Fitting a helical minibinder to a DUF1795 domain

This site on the DUF1795 domain-containing protein of Nesterenkonia jeotgali mixes nonpolar side chains with acidic and basic ones, across both strands and helices. A binder must cover the greasy surface without burying charges that have no partner.

The target sequence is: MSSPNSYDHPRSAVILYAPPEWDFDDSGLDDGLVIGRAREPELMGFHPNVTLIQVPLDGEVQTPEATLAGQQQAEPGLQSALRDYRLLQLDYDEVGAQEVPGVMRSAAHTTEEGVPVTLHQWVARRSGVEVSMTVTFPTALLPDWINISWMMRSALEWKETAS

The starting minibinder, 86 residues long, is: MLTLEEIFEKFKEEFQKLREEGREEKSSKDGSSDSIKASIKYSRKMKRAFFEFVYEFKEELQKKLSDPKEIHEAYIEFLRYFFRNL

Co-folded model of the target and the binder:
């Protein structure tokens, strides 16, 4: 069997890694969605989590510049959908163990339950797929979670897909 | 004992030193795809420094600001300064 804290499925473009004692829910995999969630809640009952979204591209340009432009266009929707949304950064970064050029978003918002959280989201396009990995944690725990989210970014493994 | 404002001023001083080093490195090179890689390298160096700072002062901040929402707002102010001036 694979490592107990990784998600690896034949229809996933990536292997997703998460901290120990997290669970994966891939009931949405047909729509490209995988959710990892800490088994134990943290501050204010919030479960830190990771959301993986994988979208097939139909000829879209796969450069980091095109990826950034797409994420800039997505900003109004995020601001509309997320309570108290505050964009902190949207800029280039490399995604995964293969260092695929893409973008990183850092933003703060408030959950429906009233928990102030920070998200770190990495987005890149490779081999006809756009992969988004979003790590969300309570903002008050920022010193504990910055490094965890960066390790998850660095561990994300892009597959040599057979298509 | 440092006040919250004194901690933030120490952060600004350390960040300004690192930023000046990074600006010199960035301005000495050209190339379009190389400029993205250089920008990422700079950003990661600065983010690592930010992490080390907030981690160093984590317990002192938690003693001063016991309410999670107050801690949240302090970290947001640090982050806004950091990214605005990166």
């Amino acid at each position: 069997m694979s490592s107990p804290n990784s998600y690896d499925h034949p229809r996933s473009a990536v292997i997703l890694y998460a901290p120990p004692e997290w669970d994966f829910d891939d009931s949405g995999l047909d729509d490209g969605l995988v959710i990892g969630r800490a088994r134990e809640p943290e501050l204010m009952g919030f479960h830190p989590n990771v959301t993986l979204i994988q979208v097939p591209l139909d000829g879209e340009v796969q450069t980091p510049e095109a990826t950034l432009a797409g994420q800039q266009q997505a900003e109004p929707g995020l601001q509309s959908a997320l309570r108290d949304y505050r964009l902190l950064q949207l800029d280039y970064d490399e995604v995964g163990a293969q260092e695929v050029p893409g973008v990183m978003r850092s933003a703060a918002h408030t959950t429906e339950e009233g928990v102030p959280v920070t998200l770190h989201q990495w987005v890149a396009r490779r081999s006809g797929v756009e992969v988004s990995m979003t790590v969300t944690f309570p903002t008050a725990l920022l010193p504990d979670w910055i490094n965890i989210s960066w390790m998850m970014r660095s561990a994300l493994e892009w597959k040599e897909t057979a298509s | 004992m440092l006040t919250l404002e004194e901690i933030f001023e120490k952060f600004k001083e350390e960040f300004q030193k690192l930023r000046e080093e990074g600006r010199e490195e960035k301005s000495s090179k050209d190339g379009s795809s190389d400029s993205i890689k250089a920008s990422i390298k700079y950003s990661r160096k600065m983010k690592r420094a930010f992490f080390e700072f907030v981690y160093e002062f984590k317990e002192e901040l938690q003693k001063k600001l016991s309410d999670p929402k107050e801690i949240h707002e302090a970290y947001i102010e640090f982050l806004r300064y950091f990214f605005r001036n990166l």

All structures here are predicted, and every binding outcome is inferred from them rather than measured. Each trial changes the best binder so far, called the parent.

Trial 1 is E73D+F83K. Binder Glu73 forms a salt bridge with target Arg86, and Phe83 rests against target Leu88 and Gln89. Taken together, the changes are predicted to disfavor binding strongly. The variant cannot be placed reliably. A shorter acid may not reach its partner, and lysine probably covers leucine poorly.

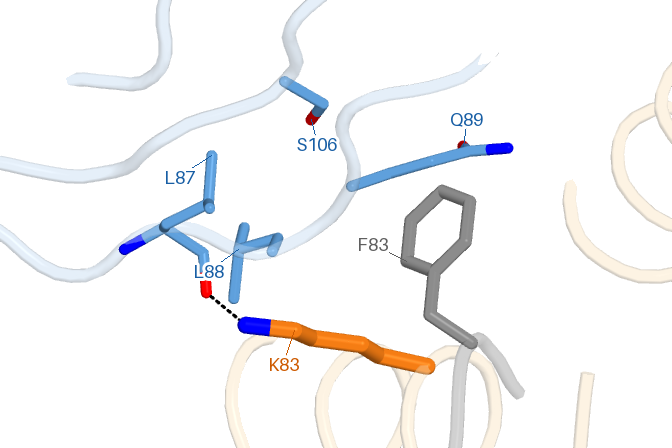
F83K is shown with the old side chain gray, the new one orange, and target Leu87, Leu88, Gln89 and Ser106 blue. Throughout, dashed lines are the polar contacts of just the one model drawn; a bond that most other predictions lack is treated as absent in the text.

Trial 2 is R44V+R48W+Y75H. Binder Arg44 pairs with target Asp93 and hydrogen-bonds to the target's Glu94 backbone, Arg48 lies against target Trp150, and Tyr75 covers target Thr139, Ala140, Leu142 and Pro143. The binder bearing these changes is predicted to underperform the parent badly. No dependable pose emerges. Losing arginine's polar bonds or tyrosine's broad packing could be responsible.

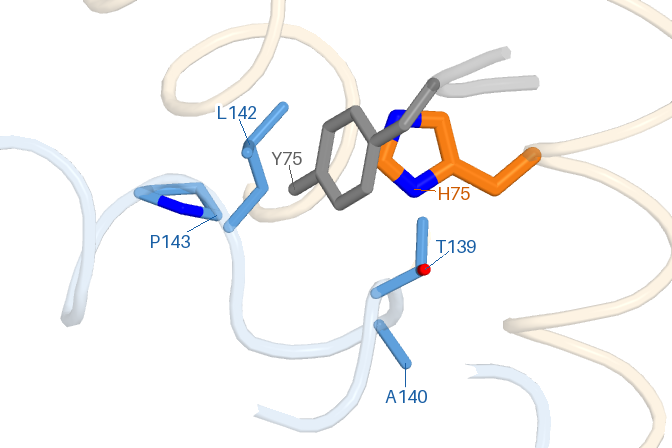
Y75H, laid onto the parent's pose, is shown with target Thr139, Ala140, Leu142 and Pro143.

Trial 3 is I36V+S43R+R44K. Binder Ile36 touches target Tyr92, Ser43 grazes target Gln89, and Arg44 holds target Asp93 and Glu94. This combination tends to worsen predicted binding greatly. Val36 keeps its contact and Arg43 pairs with target Asp91, but Lys44 turns to target Glu94 and Glu99, giving up the backbone bond. New salt bridges may not compensate for arginine's particular geometry.

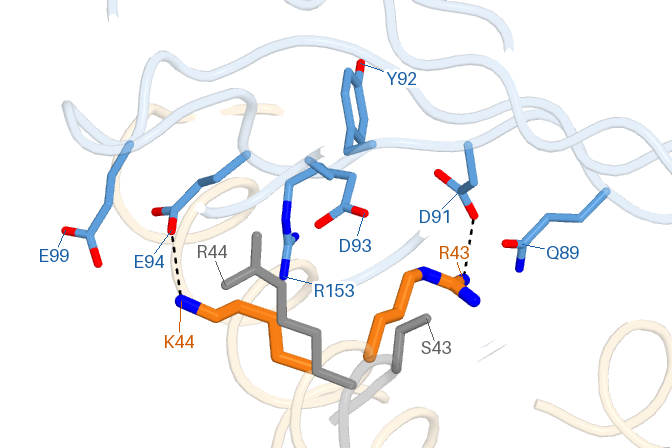
R44K and S43R are shown with target Asp91, Asp93, Glu94 and Glu99.

Trial 4 is R23K+S39R+Y55L. Binder Arg23 and Ser39 make no lasting contact, while Tyr55 touches target Pro143. Under these changes, predicted binding is better, and the variant becomes the parent. Arg39 pairs with target Asp91 and leans on target Tyr92, Lys23 stays uninvolved, and Leu55 only brushes the proline. Engaging a free acid probably supplies the gain.

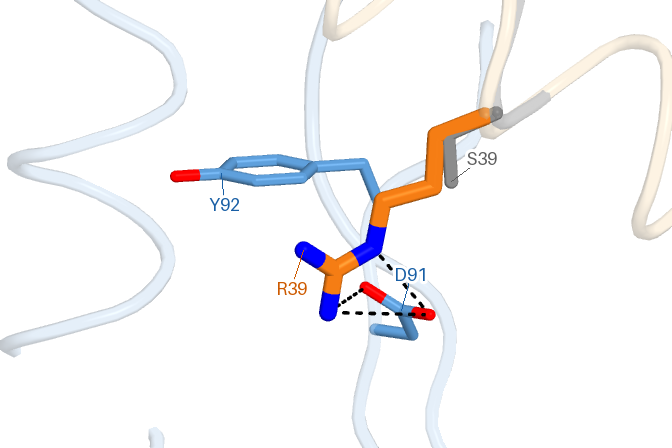
S39R is shown with target Asp91 and Tyr92.

Trial 5 is H72I+F83Q. Binder His72 sits against target Pro116 and Thr139, and Phe83 against target Leu88 and Gln89. This variant's computed binding is far weaker than the parent's, and its placement is uncertain. As in trial 1, position 83 loses its ring, which suggests that it needs one, although Ile72 may share the blame.

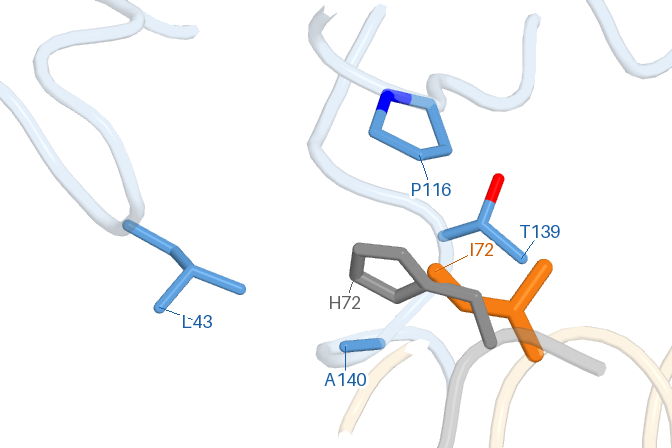
H72I is shown with target Leu43, Pro116, Thr139 and Ala140.

Trial 6 is I40T+F51M. Binder Ile40 spans target Tyr92, Asp93 and Glu94, while Phe51 covers target Ile146, Asn147 and Trp150. Taken together, the changes appear to disfavor modelled binding strongly. Met51 keeps the same partners, but Thr40 retains only target Glu94, so the smaller, more polar threonine is the likelier cause.

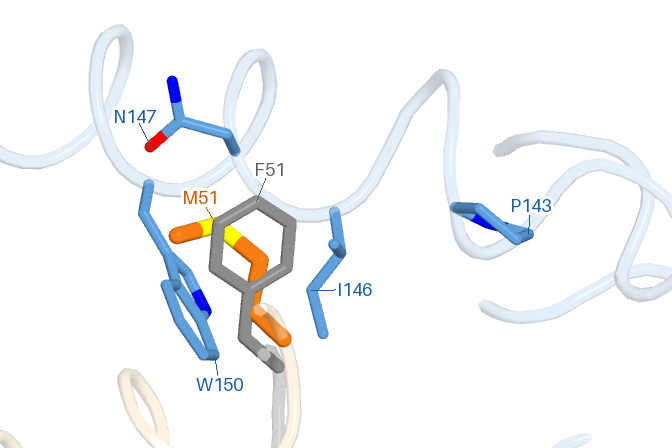
F51M is shown with target Ile146, Asn147 and Trp150.

Trial 7 is K47R+V54L+F83Y. Binder Lys47 hydrogen-bonds to target Gln89 and touches target Trp150, Val54 meets target Pro143, and Phe83 covers target Leu88 and Gln89. The binder bearing these changes is expected to underperform the parent. Yet each position gains target partners: Asp93 for Arg47, Leu142 and Ile146 for Leu54, and Ser106 for Tyr83. The contacts do not explain the loss.

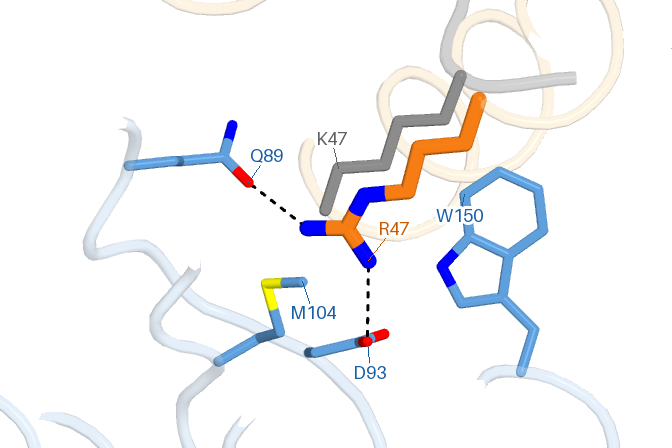
K47R is shown with target Gln89, Asp93, Met104 and Trp150.

Trial 8 is Q16K+R80E+F83Y. Binder Gln16 has no steady partner, Arg80 lies near the like charge of target Arg86, and Phe83 covers target Leu88 and Gln89. This combination tends to improve predicted binding and is carried forward. Glu80 now forms a salt bridge with target Arg86, Tyr83 adds target Ser106, and Lys16 remains free. Since F83Y also appears in the unsuccessful trial 7, turning repulsion into attraction is the more plausible explanation.

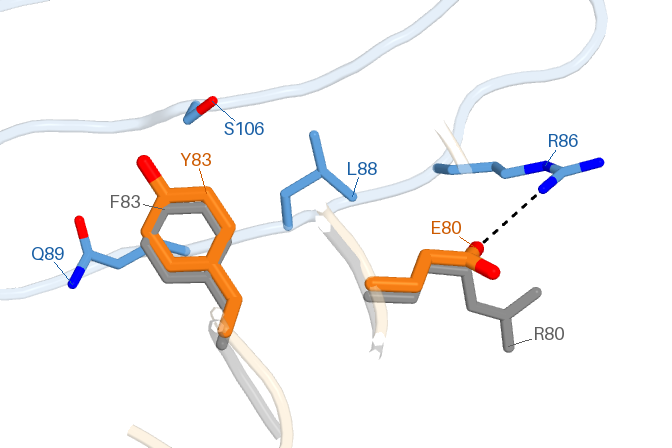
F83Y and R80E are shown with target Arg86, Leu88, Gln89 and Ser106.

Trial 9 is F51R+H72F. Binder Phe51 covers target Ile146, Asn147 and Trp150, and His72 meets target Pro116 and Thr139. Under these changes, predicted binding is essentially unaffected, and the parent stays. Both replacements keep the same partners. Arginine's long chain and flat tip may stand in for a ring beside tryptophan.

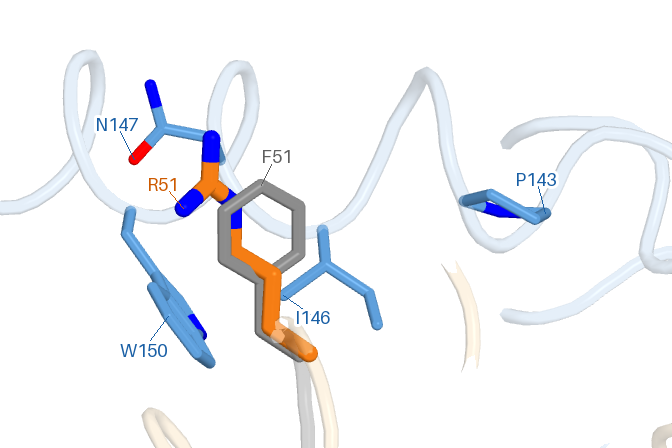
F51R is shown with target Ile146, Asn147 and Trp150.

Trial 10 is F51W+Y75G. Binder Phe51 occupies that same patch, while Tyr75 covers target Thr139, Ala140, Leu142 and Pro143. This variant's computed binding is much weaker than the parent's. Trp51 preserves its contacts, whereas Gly75 makes none that last. Removing the tyrosine probably leaves a gap, and glycine may also loosen the helix.

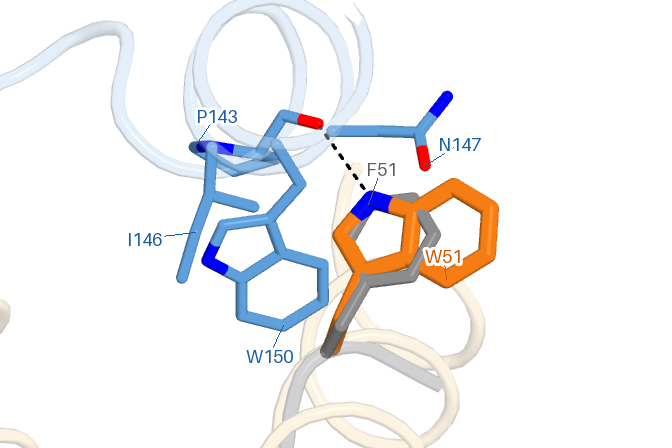
F51W is shown with target Ile146, Asn147 and Trp150.

Trial 11 is R44K+R48S+F50W. Binder Arg44 holds target Asp93 and Glu94, Arg48 touches target Trp150, and Phe50 meets target Leu142 and Ile146. Taken together, the changes are predicted to disfavor binding strongly. Lys44 pairs only with target Glu94, Ser48 hardly reaches the tryptophan, and Trp50 keeps its partners. Losing either arginine could explain the drop.

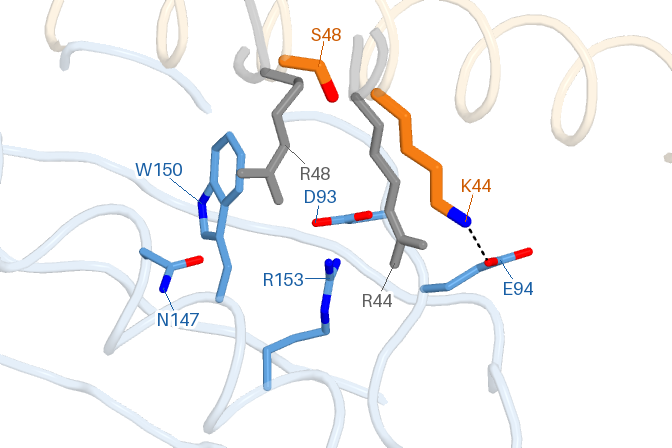
R44K and R48S are shown with target Asp93, Glu94 and Trp150.

Trial 12 is K26F+Q62Y. Neither binder Lys26 nor Gln62 touches the target consistently. The binder bearing these changes is predicted to outperform the parent, and replaces it. Tyr62 hydrogen-bonds to the backbone of target Ala140, binder His72 regains a hydrogen bond to target Thr139, and binder Pro68 reaches target Met44. A closer fit to these loops probably helps, although Phe26, still off the interface, could act indirectly.

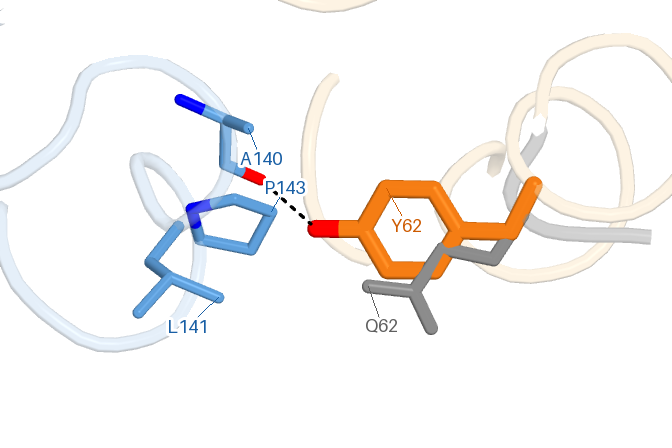
Q62Y is shown with target Ala140, Leu141 and Pro143.

Trial 13 is R44K+K58Y. Binder Arg44 holds target Asp93 and Glu94, while Lys58 lies on target Pro143 and pairs with target Asp144. This combination tends to worsen modelled binding sharply. Lys44 again pairs only with target Glu94, and Tyr58 keeps the proline but loses the salt bridge. Abandoning either aspartate may be costly.

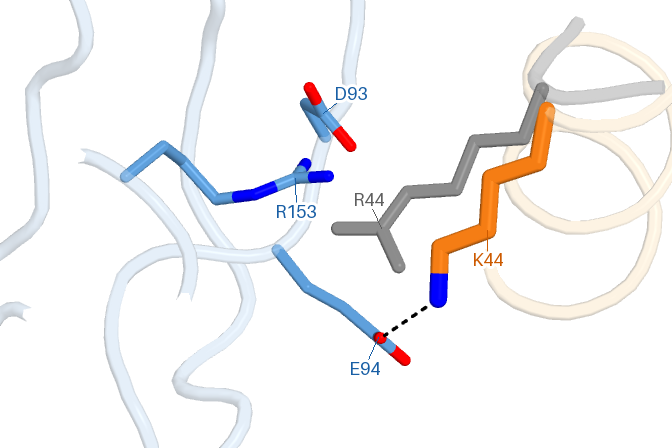
R44K is shown with target Asp93, Glu94 and Arg153.

Trial 14 is K45E+K58Y. Binder Lys45 has no regular partner, and Lys58 engages target Pro143 and Asp144. Under these changes, predicted binding is far worse. Glu45 stays off the target, Tyr58 again lacks the salt bridge, and binder Arg44 loses its backbone bond. The repeated loss implicates the charge at position 58, though K58Y is not tested alone.

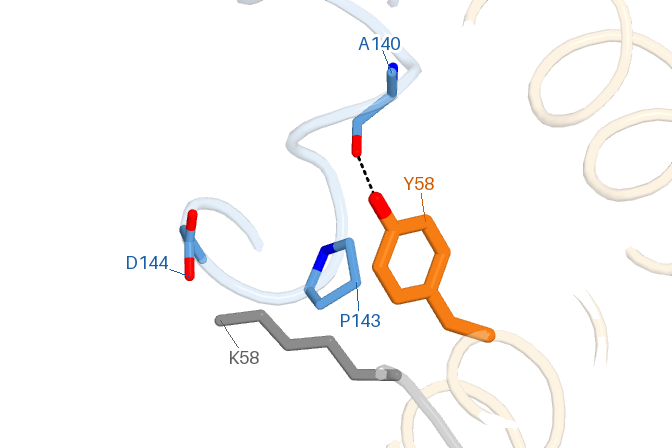
K58Y is shown with target Ala140, Pro143 and Asp144.

Trial 15 is I36V+S43L+M46Y. Binder Ile36 touches target Glu65 and Tyr92, Ser43 grazes target Gln89, and Met46 makes no lasting contact. This variant's computed binding is far weaker than the parent's. Val36 adds target Pro64, Tyr46 stays uninvolved, and Leu43 meets target Asp91, against which binder Arg39 no longer packs. Binder Arg44 loses its backbone bond. Bulk at position 43 may disturb its neighbors, here and in trial 3, but both variants also carry I36V.

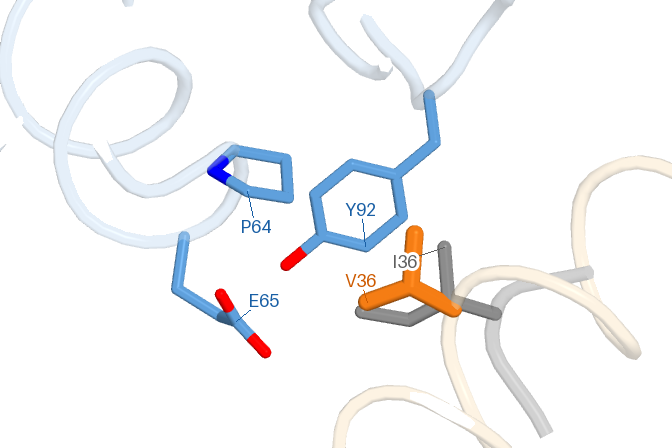
I36V is shown with target Pro64, Glu65 and Tyr92.

The best design comes from trial 12 and carries Q16K+R23K+K26F+S39R+Y55L+Q62Y+R80E+F83Y. It is predicted to bind far better than the start, with a confidently modelled interface.

Its sequence is: MLTLEEIFEKFKEEFKKLREEGKEEFSSKDGSSDSIKARIKYSRKMKRAFFEFVLEFKEELYKKLSDPKEIHEAYIEFLEYFYRNL

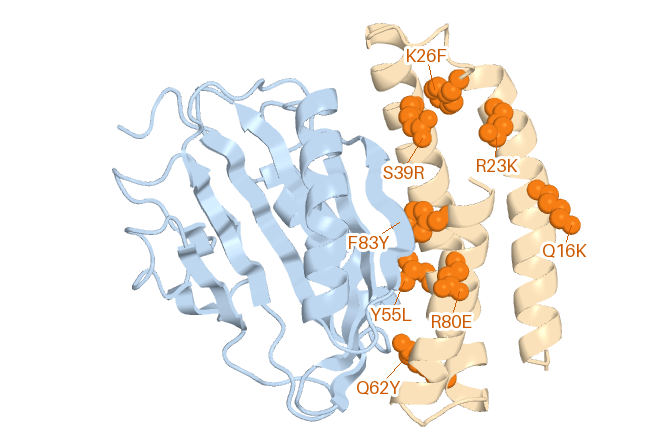
The final complex is shown with the target pale blue, the binder pale orange, and side chains that differ from the start as orange spheres.

The predictions favor a binder whose second and third helices cover the target's nonpolar surface, using Ile40, Phe50, Val54, Tyr75, Leu79 and an aromatic ring at position 83. Around this packing they favor matched charges: binder Arg39, Arg44 and Lys58 face target Asp91, Asp93 and Asp144, respectively, and binder Glu80 faces target Arg86. Binder Tyr62 adds a hydrogen bond to the target's backbone, while positions 51 and 72 seem to accept other large side chains.

Because the changes come in groups, each warning is an inference. The predictions argue against replacing binder Arg44, even with lysine, removing the charge at 58, shrinking 40 or 75, enlarging 43, or putting a flexible polar side chain at 83.